# Fitting a minibinder to a PepSY domain-containing protein

The surface this binder covers is made mostly of β-strands, rich in methionine, valine and aromatic side chains and bordered by loops. It belongs to a PepSY domain-containing protein from a Candidatus Woesearchaeota archaeon. The binder has 68 residues and three helices.

Target sequence: MQEKEDSTDAFDCYDRITKSPEFAGKKDKIDYLAHFFVMLDSKFQKLSNWQIGFYNKKEDLVIVFELTQDSSIKMTESKPLKLKEQHIVEELSLNEVKINFETALENLKKIMNEKYPGNFPMKTMVLLQEKEKIPIWNLTVVTNTYNTLNVKLDAKTGKVIDHSLSSLLSWGTK

Starting binder: SEEKELTREIIVNLIVAITPALTVPHLPAALRKTLKEIKEQIKKLKDEKIKEKLQKALDKIIDFVKNN

Folding the sequences together gives this model.
Amino acid sequence: MQEKEDSTDAFDCYDRITKSPEFAGKKDKIDYLAHFFVMLDSKFQKLSNWQIGFYNKKEDLVIVFELTQDSSIKMTESKPLKLKEQHIVEELSLNEVKINFETALENLKKIMNEKYPGNFPMKTMVLLQEKEKIPIWNLTVVTNTYNTLNVKLDAKTGKVIDHSLSSLLSWGTK
Amino acid sequence: SEEKELTREIIVNLIVAITPALTVPHLPAALRKTLKEIKEQIKKLKDEKIKEKLQKALDKIIDFVKNN
Repeated sequence: MQEKEDSTDAFDCYDRITKSPEFAGKKDKIDYLAHFFVMLDSKFQKLSNWQIGFYNKKEDLVIVFELTQDSSIKMTESKPLKLKEQHIVEELSLNEVKINFETALENLKKIMNEKYPGNFPMKTMVLLQEKEKIPIWNLTVVTNTYNTLNVKLDAKTGKVIDHSLSSLLSWGTK
Repeated sequence: SEEKELTREIIVNLIVAITPALTVPHLPAALRKTLKEIKEQIKKLKDEKIKEKLQKALDKIIDFVKNN
């Protein structure tokens, strides 16, 4: 039941946010849709509302909206984190996203069962973003062994772009 | 034990906190909520050696965030 509600909730959240007075009040600062984000618990249930980010090119800011459980709209403005390499915020072509959240999550579970047996989720970060002009479900699982399992799915086709398991120890050498 | 479970949860949340810096650099609101939770969880630890190690890890993440 929750899995199907989650897929509907993401795009319903988008529709309700973009039709809201809060969004209209920020329209002059919004250049395009950047991403969807949600965090999941160990049973793949949502720990957060969907967070939908919109990019402001002039200020290099992401304006994040979320629809709360009481149907209010919460908005924050955030500067991007600086990394050694500049990250380009690409416009997410939502009309090209054909694979919904529920399907992306099922594909993740299949990969975990088939390729990474013995690894169990503690938390999962779900990101829908545009990378190199391709909409991507970027799924990151923190496992019971303190590893990071990353799976990238083409959001148009559902095909697995890549997957990898990285240990916490490799982070310590960074 | 409760102490071991809390330690595990803190470690998972520390990994969660650094992951947006690697994949979602424009999502600091979620990061701030996670950092606040980690700070409170570390306060609940009784083992001062573990507490010190986790506080140092948290401080490194906070410094990374402030410099961006």

Nothing here is measured: every structure is computed, and every binding outcome is inferred from those structures. Each trial mutates the template, meaning the best binder so far, and is compared with it. Residues belong to the binder unless marked as the target's.

## Trial 1: histidine 26 to phenylalanine, proline 28 to methionine

Do these mutations make the modelled binder less sticky?

Prediction: No, about equally sticky. In the loop after helix 1, His26 lies against target Val62, Pro80 and Val89, of which Phe26 keeps only Val89. On helix 2, position 28 trades target Ser78 for Leu81. The template stays.

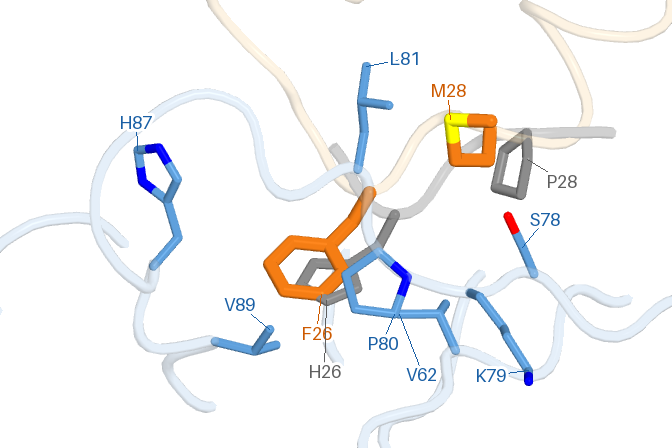
Histidine 26 to phenylalanine and proline 28 to methionine, with old side chains gray, new ones orange and target residues, including Ser78, Leu81 and Val89, blue. Only one of the repeated predictions is pictured each time, with dashes for its possible hydrogen bonds; only those that persist from model to model count as bonds in the text.

## Trial 2: threonine 19 to isoleucine, leucine 22 to isoleucine

Would this variant be expected to bind less well than the template?

Prediction: Yes, less well. On helix 1, Ile19 keeps threonine's contacts with target Met125 and Thr140 and adds Thr148. Ile22 grazes target Leu83 and Trp171, where leucine had no lasting contact. These contacts do not explain the decline, and the template stays.

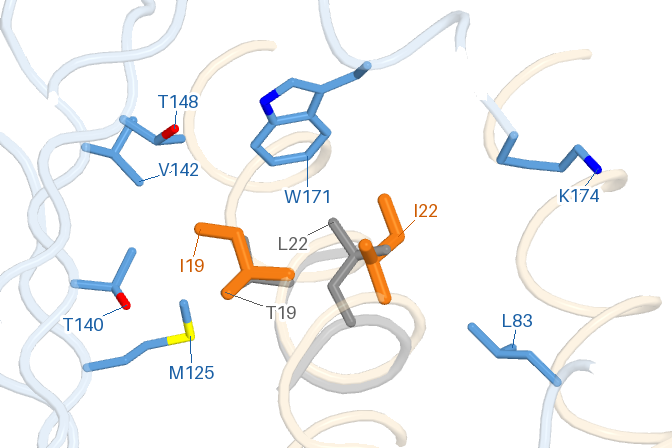
Threonine 19 and leucine 22 to isoleucine, with target Leu83, Met125, Thr140 and Thr148.

## Trial 3: asparagine 13 to glutamate, histidine 26 to lysine

Does this pair sacrifice predicted binding strength?

Prediction: Yes, a great deal. The variant finds no reliable placement and is dropped. In the template, Asn13 on helix 1 hydrogen-bonds to target Lys123, and His26 has nonpolar neighbours. A lysine charge may suit those neighbours poorly, though either mutation could be responsible.

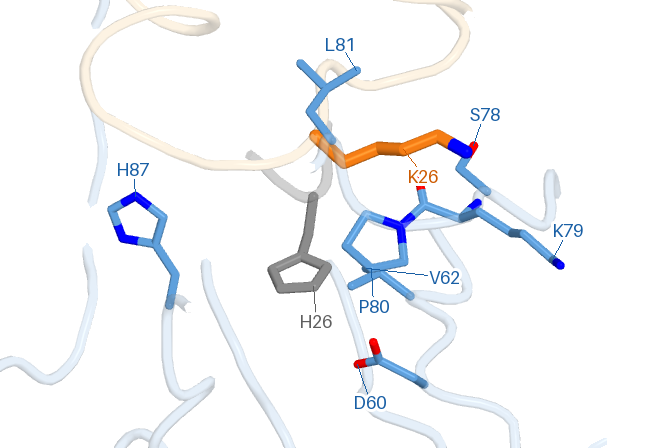
Histidine 26 to lysine, overlaid on the template's pose, with target Val62, Pro80 and Leu81.

## Trial 4: isoleucine 18 to lysine, asparagine 68 to aspartate

May I ask whether this is bad news for computed binding?

Prediction: No, it is good news. On helix 1, position 18 exchanges packing against target Trp171 for a hydrogen bond to Ser170. The terminal Asp68 loses asparagine's packing and its hydrogen bond to the target's Lys82 backbone, only brushing Lys82, Leu83 and Lys84, though those lysines may favor its negative charge. Leu14 gains target Trp171, and Leu31 gains target Leu81. Both mutations enter the template.

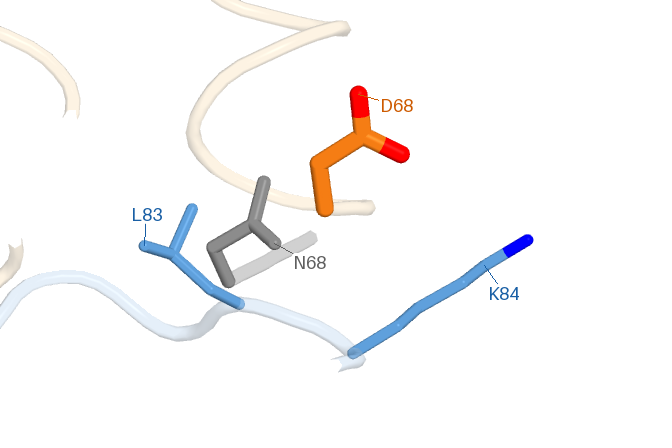
Asparagine 68 to aspartate, with the earlier binder overlaid on the new pose, beside target Leu83 and Lys84.

## Trial 5: threonine 19 to methionine, alanine 30 to isoleucine

Is modelled binding impaired by these mutations?

Prediction: No, it is preserved. The longer Met19 keeps target Met125 and Thr140 and also reaches Thr148 and Leu168. On helix 2, Ile30 meets target Phe37 as alanine does. The extra bulk brings no clear benefit, so the template stays.

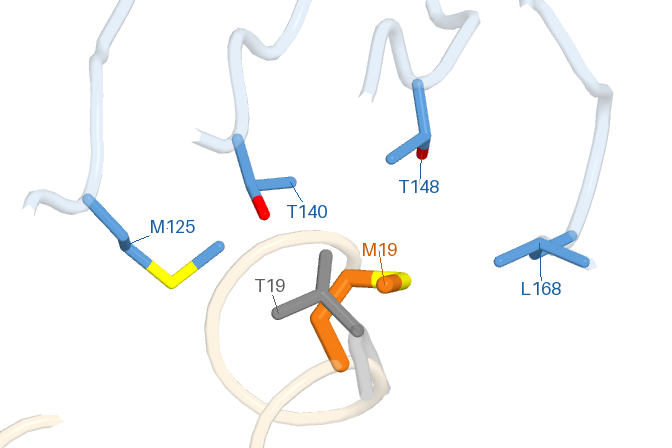
Threonine 19 to methionine, with target Met125, Thr140, Thr148 and Leu168.

## Trial 6: isoleucine 11 to phenylalanine, lysine 53 to tyrosine

Can you tell whether the predicted binder becomes less sticky?

Prediction: Yes, less sticky. On helix 1, Phe11 keeps target Tyr146 and adds Leu168. On helix 3, Tyr53 meets target Leu168 and Leu169, where lysine only skims Gly172. But the binder shifts: despite some new contacts, Val12 loses target Tyr146, Asn13 loses its bond to target Lys123, and Leu14 loses target Trp171. The rings may gain their packing at the expense of the existing fit. Neither is kept.

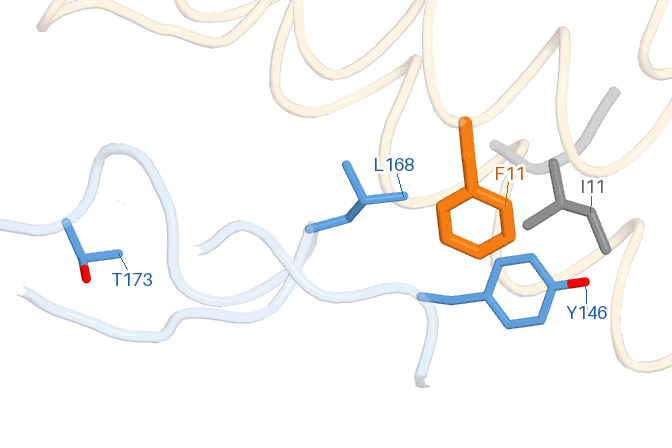
Isoleucine 11 to phenylalanine, with target Tyr146, Leu168 and Thr173.

## Trial 7: arginine 8 to histidine, valine 16 to tryptophan, alanine 30 to leucine, valine 65 to tryptophan

Would this variant be predicted to bind less well?

Prediction: Yes, far less well. No convincing complex emerges, and the template stays. There, Arg8 contacts target Met122 and Tyr146, Ala30 target Phe37, and Val65 target Leu81. Val16 nestles against target Met39, Lys123 and Met125, where tryptophan may be too large, but no mutation is tested alone.

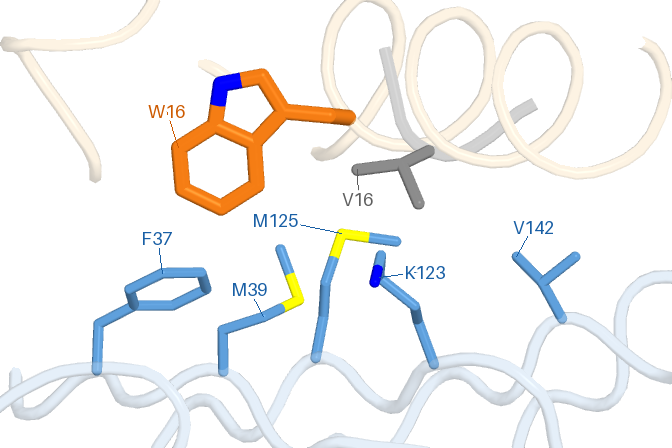
Valine 16 to tryptophan, with target Met39, Lys123 and Met125.

## Trial 8: valine 12 to glutamate, proline 25 to valine, leucine 27 to glutamate, lysine 53 to isoleucine

Is computed binding strength sacrificed here?

Prediction: Yes, heavily. The variant cannot be placed with confidence and is discarded. The template's Val12 sits against target Met122, Lys123, Val142 and Tyr146, and Leu27 against target His35, Phe37 and Leu127. Burying glutamate in either patch would probably be costly. Replacing Pro25, beside target Leu83 and His87, may also loosen the loop, while Lys53 has little contact to lose.

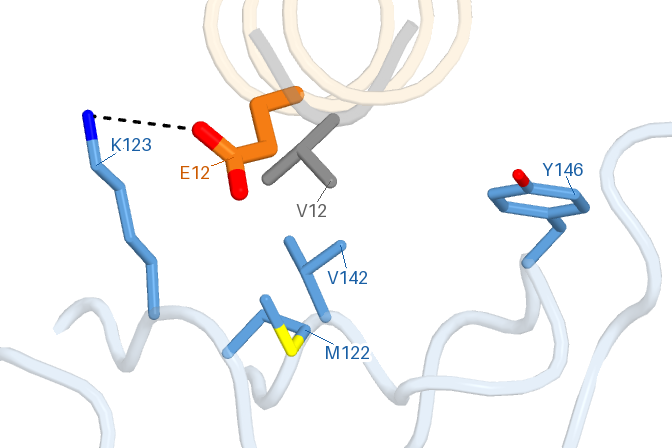
Valine 12 to glutamate, with target Met122, Lys123, Val142 and Tyr146.

## Trial 9: leucine 14 to glutamate, arginine 32 to lysine

If I may ask, is this pair bad news for predicted binding?

Prediction: Yes, very bad news. The model gives no dependable arrangement, so the template stays. Its Leu14 rests on target Trp171, and its Arg32 hydrogen-bonds to target Ser78. Glutamate may disturb the nonpolar packing, and the shorter lysine may miss the bond.

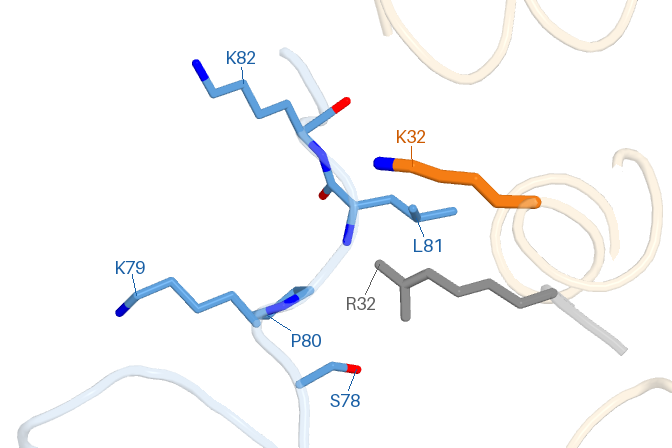
Arginine 32 to lysine, overlaid on the template's pose, with target Ser78 through Lys82.

## Trial 10: lysine 18 to glutamine, histidine 26 to tyrosine

Do these mutations impair binding in the model?

Prediction: Yes, severely. The binder's position becomes uncertain, and neither is kept. Glutamine removes the charge of Lys18, which bonds to target Ser170. Tyrosine brings a larger, hydroxyl-tipped ring to where His26 meets target Val62 and Val89. Their effects cannot be separated.

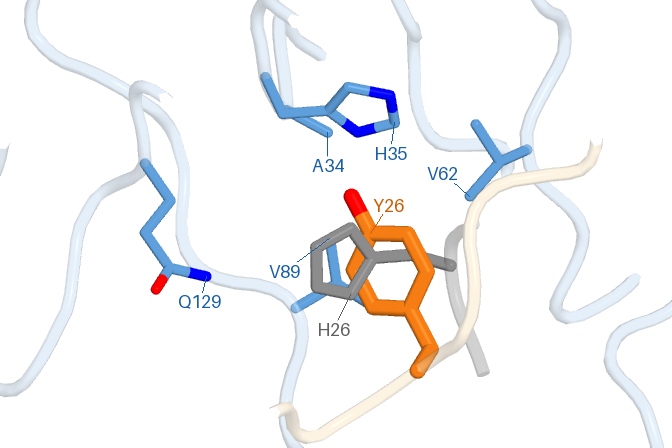
Histidine 26 to tyrosine, overlaid on the template's pose, with target His35, Val62 and Val89.

## Trial 11: asparagine 13 to aspartate, histidine 26 to glycine, proline 28 to methionine, aspartate 68 to asparagine

Is this variant expected to be less sticky?

Prediction: Yes, much less. It settles into no trustworthy pose, and the template stays. Glycine removes the ring that meets target Val62 and Val89, and aspartate alters the hydrogen-bond partner of target Lys123. Positions 28 and 68 touch the template's interface only lightly. As in trial 3, an acid at 13 accompanies a change at 26, so the cause is unresolved.

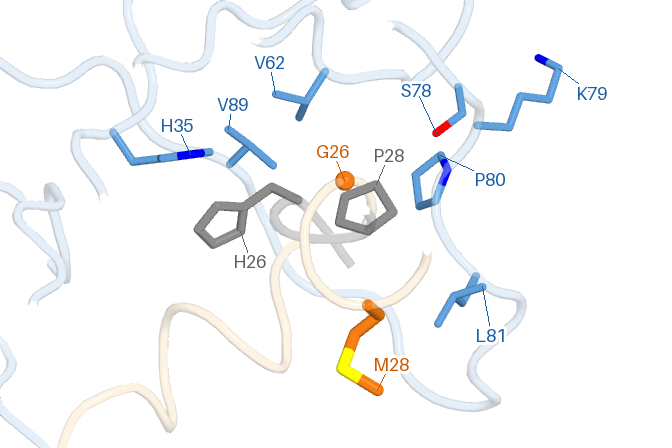
Histidine 26 to glycine and proline 28 to methionine, overlaid on the template's pose, with target Val62, Ser78 and Val89.

## Trial 12: isoleucine 15 to aspartate, valine 16 to proline

Would the modelled variant bind less well than the template?

Prediction: Yes, far less well. No credible binding mode remains, and the pair is dropped. Aspartate puts a charge where Ile15 meets target Val142, Tyr146, Leu168 and Trp171. Proline cannot donate a backbone hydrogen bond and may distort helix 1 where Val16 meets target Met39, Lys123 and Met125.

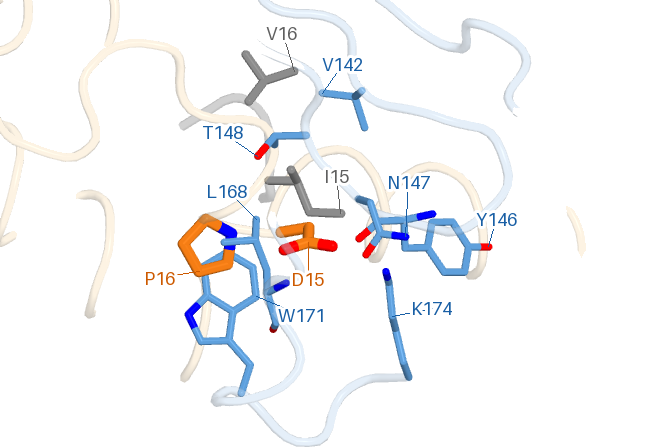
Isoleucine 15 to aspartate and valine 16 to proline, overlaid on the template's pose, with target Val142, Tyr146 and Trp171.

## Trial 13: threonine 23 to valine, alanine 29 to methionine

Do these mutations sacrifice predicted strength?

Prediction: Yes, they do. Both positions make only glancing contacts: 23 moves from target Leu83 toward Leu127, Gln129 and Asn138, and 29 from target Thr76 to Ser78. Meanwhile Ile15 loses target Trp171 and Ala30 loses target Phe37, which may account for the decline. The template stays.

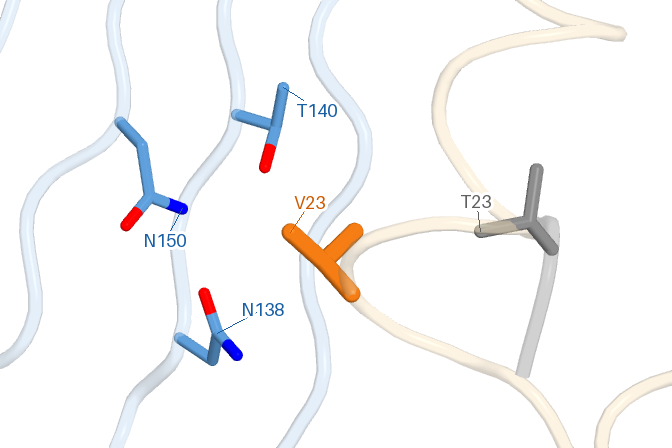
Threonine 23 to valine, with the template overlaid on the variant's pose, beside target Asn138, Thr140 and Asn150.

## Trial 14: proline 20 to leucine, histidine 26 to phenylalanine

Might I ask whether this is bad news for modelled binding?

Prediction: No, it is very good news. Pro20 has no lasting target contact, but Leu20 reaches from helix 1 to target Phe37 and Met125. Position 26 moves from target Val62 and Val89 to His35 and Leu127. Pro25 gains target Leu81, though Leu14 and Ile15 lose target Trp171 and Leu27 loses target Leu127.

Phe26 brought no gain with Met28 in trial 1, which suggests that Leu20, or the pairing, matters. Leucine plausibly covers an unused nonpolar patch and suits a helix better than proline. Both mutations join the template.

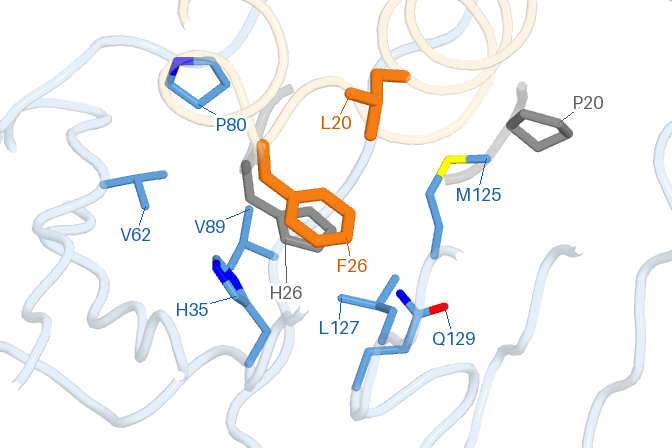
Proline 20 to leucine and histidine 26 to phenylalanine, with target His35, Met125 and Leu127.

## Trial 15: isoleucine 11 to tyrosine, valine 65 to tyrosine

Is predicted binding impaired by these tyrosines?

Prediction: Yes, it is impaired. Tyr11 meets target Tyr146 just as isoleucine does, position 65 on helix 3 trades target Leu81 for Leu83, and Ile15 gains target Leu168. The contacts offer no clear cause, although trial 6 also fared worse with a ring at 11. The template stays.

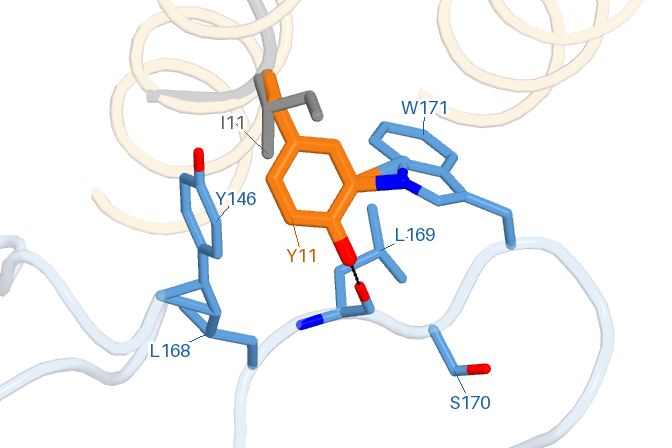
Isoleucine 11 to tyrosine, with target Tyr146, Leu168 and Trp171.

## Trial 16: proline 28 to methionine, alanine 29 to valine, lysine 33 to arginine, glutamate 48 to lysine

Does the computed binder become less sticky?

Prediction: No, it becomes stickier. Met28 keeps target Ser78 and adds Leu81. Val29 sits firmly against target Val64 and Thr76, where alanine only brushes the surface. Arg33 preserves the salt bridge to target Glu66, though near the like charge of Lys74. Position 48 makes no steady contact either way.

Phe26 gains target Pro80, Leu27 regains target Leu127 and Asp68 gains target Leu81, while Arg32 loses its bond to target Ser78. Closer packing around helix 2 may explain the improvement, but no single mutation earns the credit. All four enter the template.

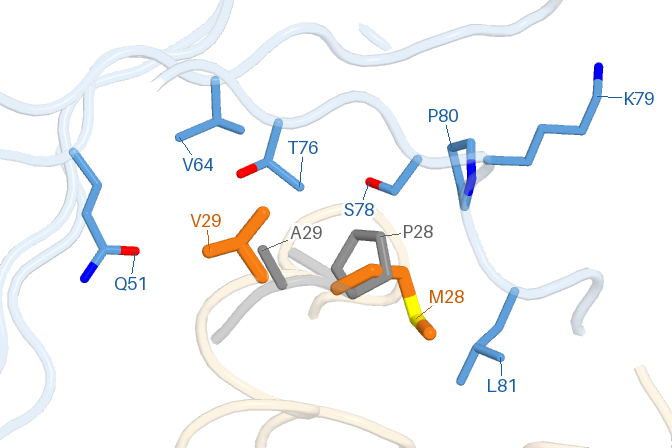
Proline 28 to methionine and alanine 29 to valine, with target Val64, Thr76, Ser78 and Leu81.

## Trial 17: lysine 18 to serine, leucine 27 to phenylalanine

Would you expect this variant to bind less well?

Prediction: Yes, far less well. Ser18 touches and hydrogen-bonds to target Trp171, whereas lysine now only grazes Leu168 and Leu169. Phe27 keeps leucine's partners, target His35, Phe37 and Leu127. However, Phe26 loses target His35 and Leu127, and Pro25 loses target Leu83. The larger Phe27 may crowd its neighbours, though losing Lys18 could also matter. The template stays.

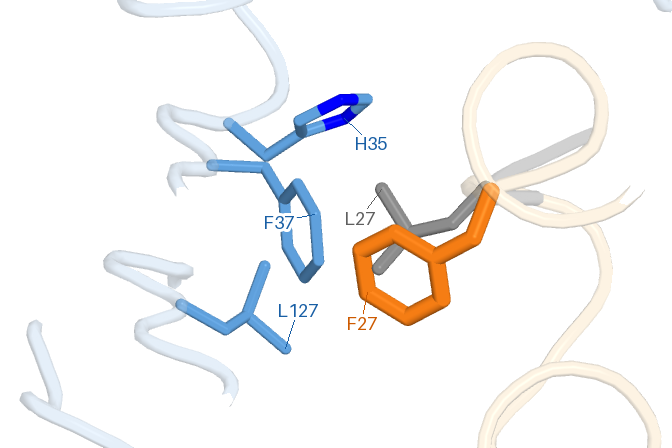
Leucine 27 to phenylalanine, with target His35, Phe37 and Leu127.

## Trial 18: threonine 19 to valine, leucine 20 to isoleucine

Does this pair sacrifice modelled binding strength?

Prediction: No, strength is preserved. Val19 keeps target Met125 and adds Leu168, while Ile20 keeps target Met125 but loses Phe37. Val24 picks up target Leu127. Gains and losses appear to balance, and the template stays.

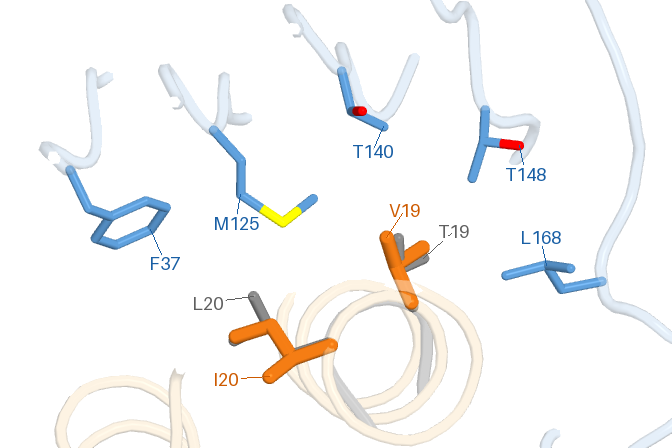
Threonine 19 to valine and leucine 20 to isoleucine, with target Phe37, Met125 and Leu168.

## What this target wants from a binder

The best design comes from trial 16 and also carries the mutations of trials 4 and 14. It is predicted to bind far better than the starting binder, with a confidently modelled interface.

Final binder: SEEKELTREIIVNLIVAKTLALTVPFLMVALRRTLKEIKEQIKKLKDKKIKEKLQKALDKIIDFVKND

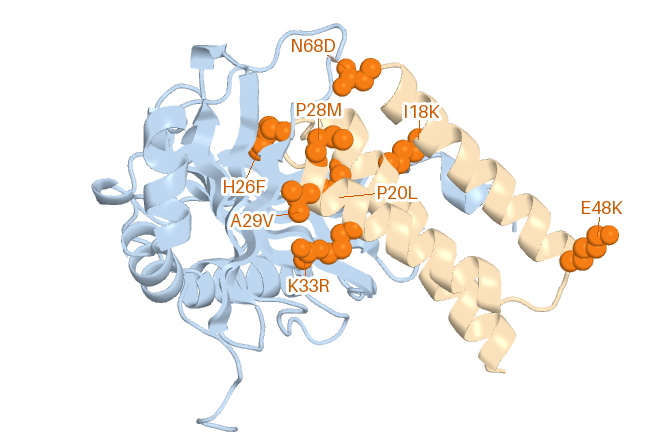
The final complex, with the target pale blue, the binder pale orange and side chains that differ from the start as orange spheres.

Along helix 1, the predictions favor aliphatic side chains: Ile11, Val12, Ile15 and Val16 over the patch from target Tyr146 to Met39, and leucine or perhaps isoleucine at 20 against target Met125. Asn13 hydrogen-bonds to target Lys123, while position 19 is comparatively tolerant.

In the loop, they favor Pro25, whose backbone bonds to that of target Leu81, followed by Phe26 and Leu27 against target His35 and Leu127. On helix 2, nonpolar Met28, Val29 and Ala30 extend the packing, and Arg33 and Glu37 form salt bridges with target Glu66 and Lys123. Phe64, Val65 and Asp68 cover the target's loop from Leu81 to Leu83.

The predictions disfavor variants with acids at 12 through 15 or at 27, large rings at 11, 16, 27 or 65, proline at 16, replacements for Lys18, or lysine, tyrosine or glycine at 26. Each was tried alongside other mutations, so these are cautions and not separately established effects. Throughout, added contacts are less promising when they displace packing already in place.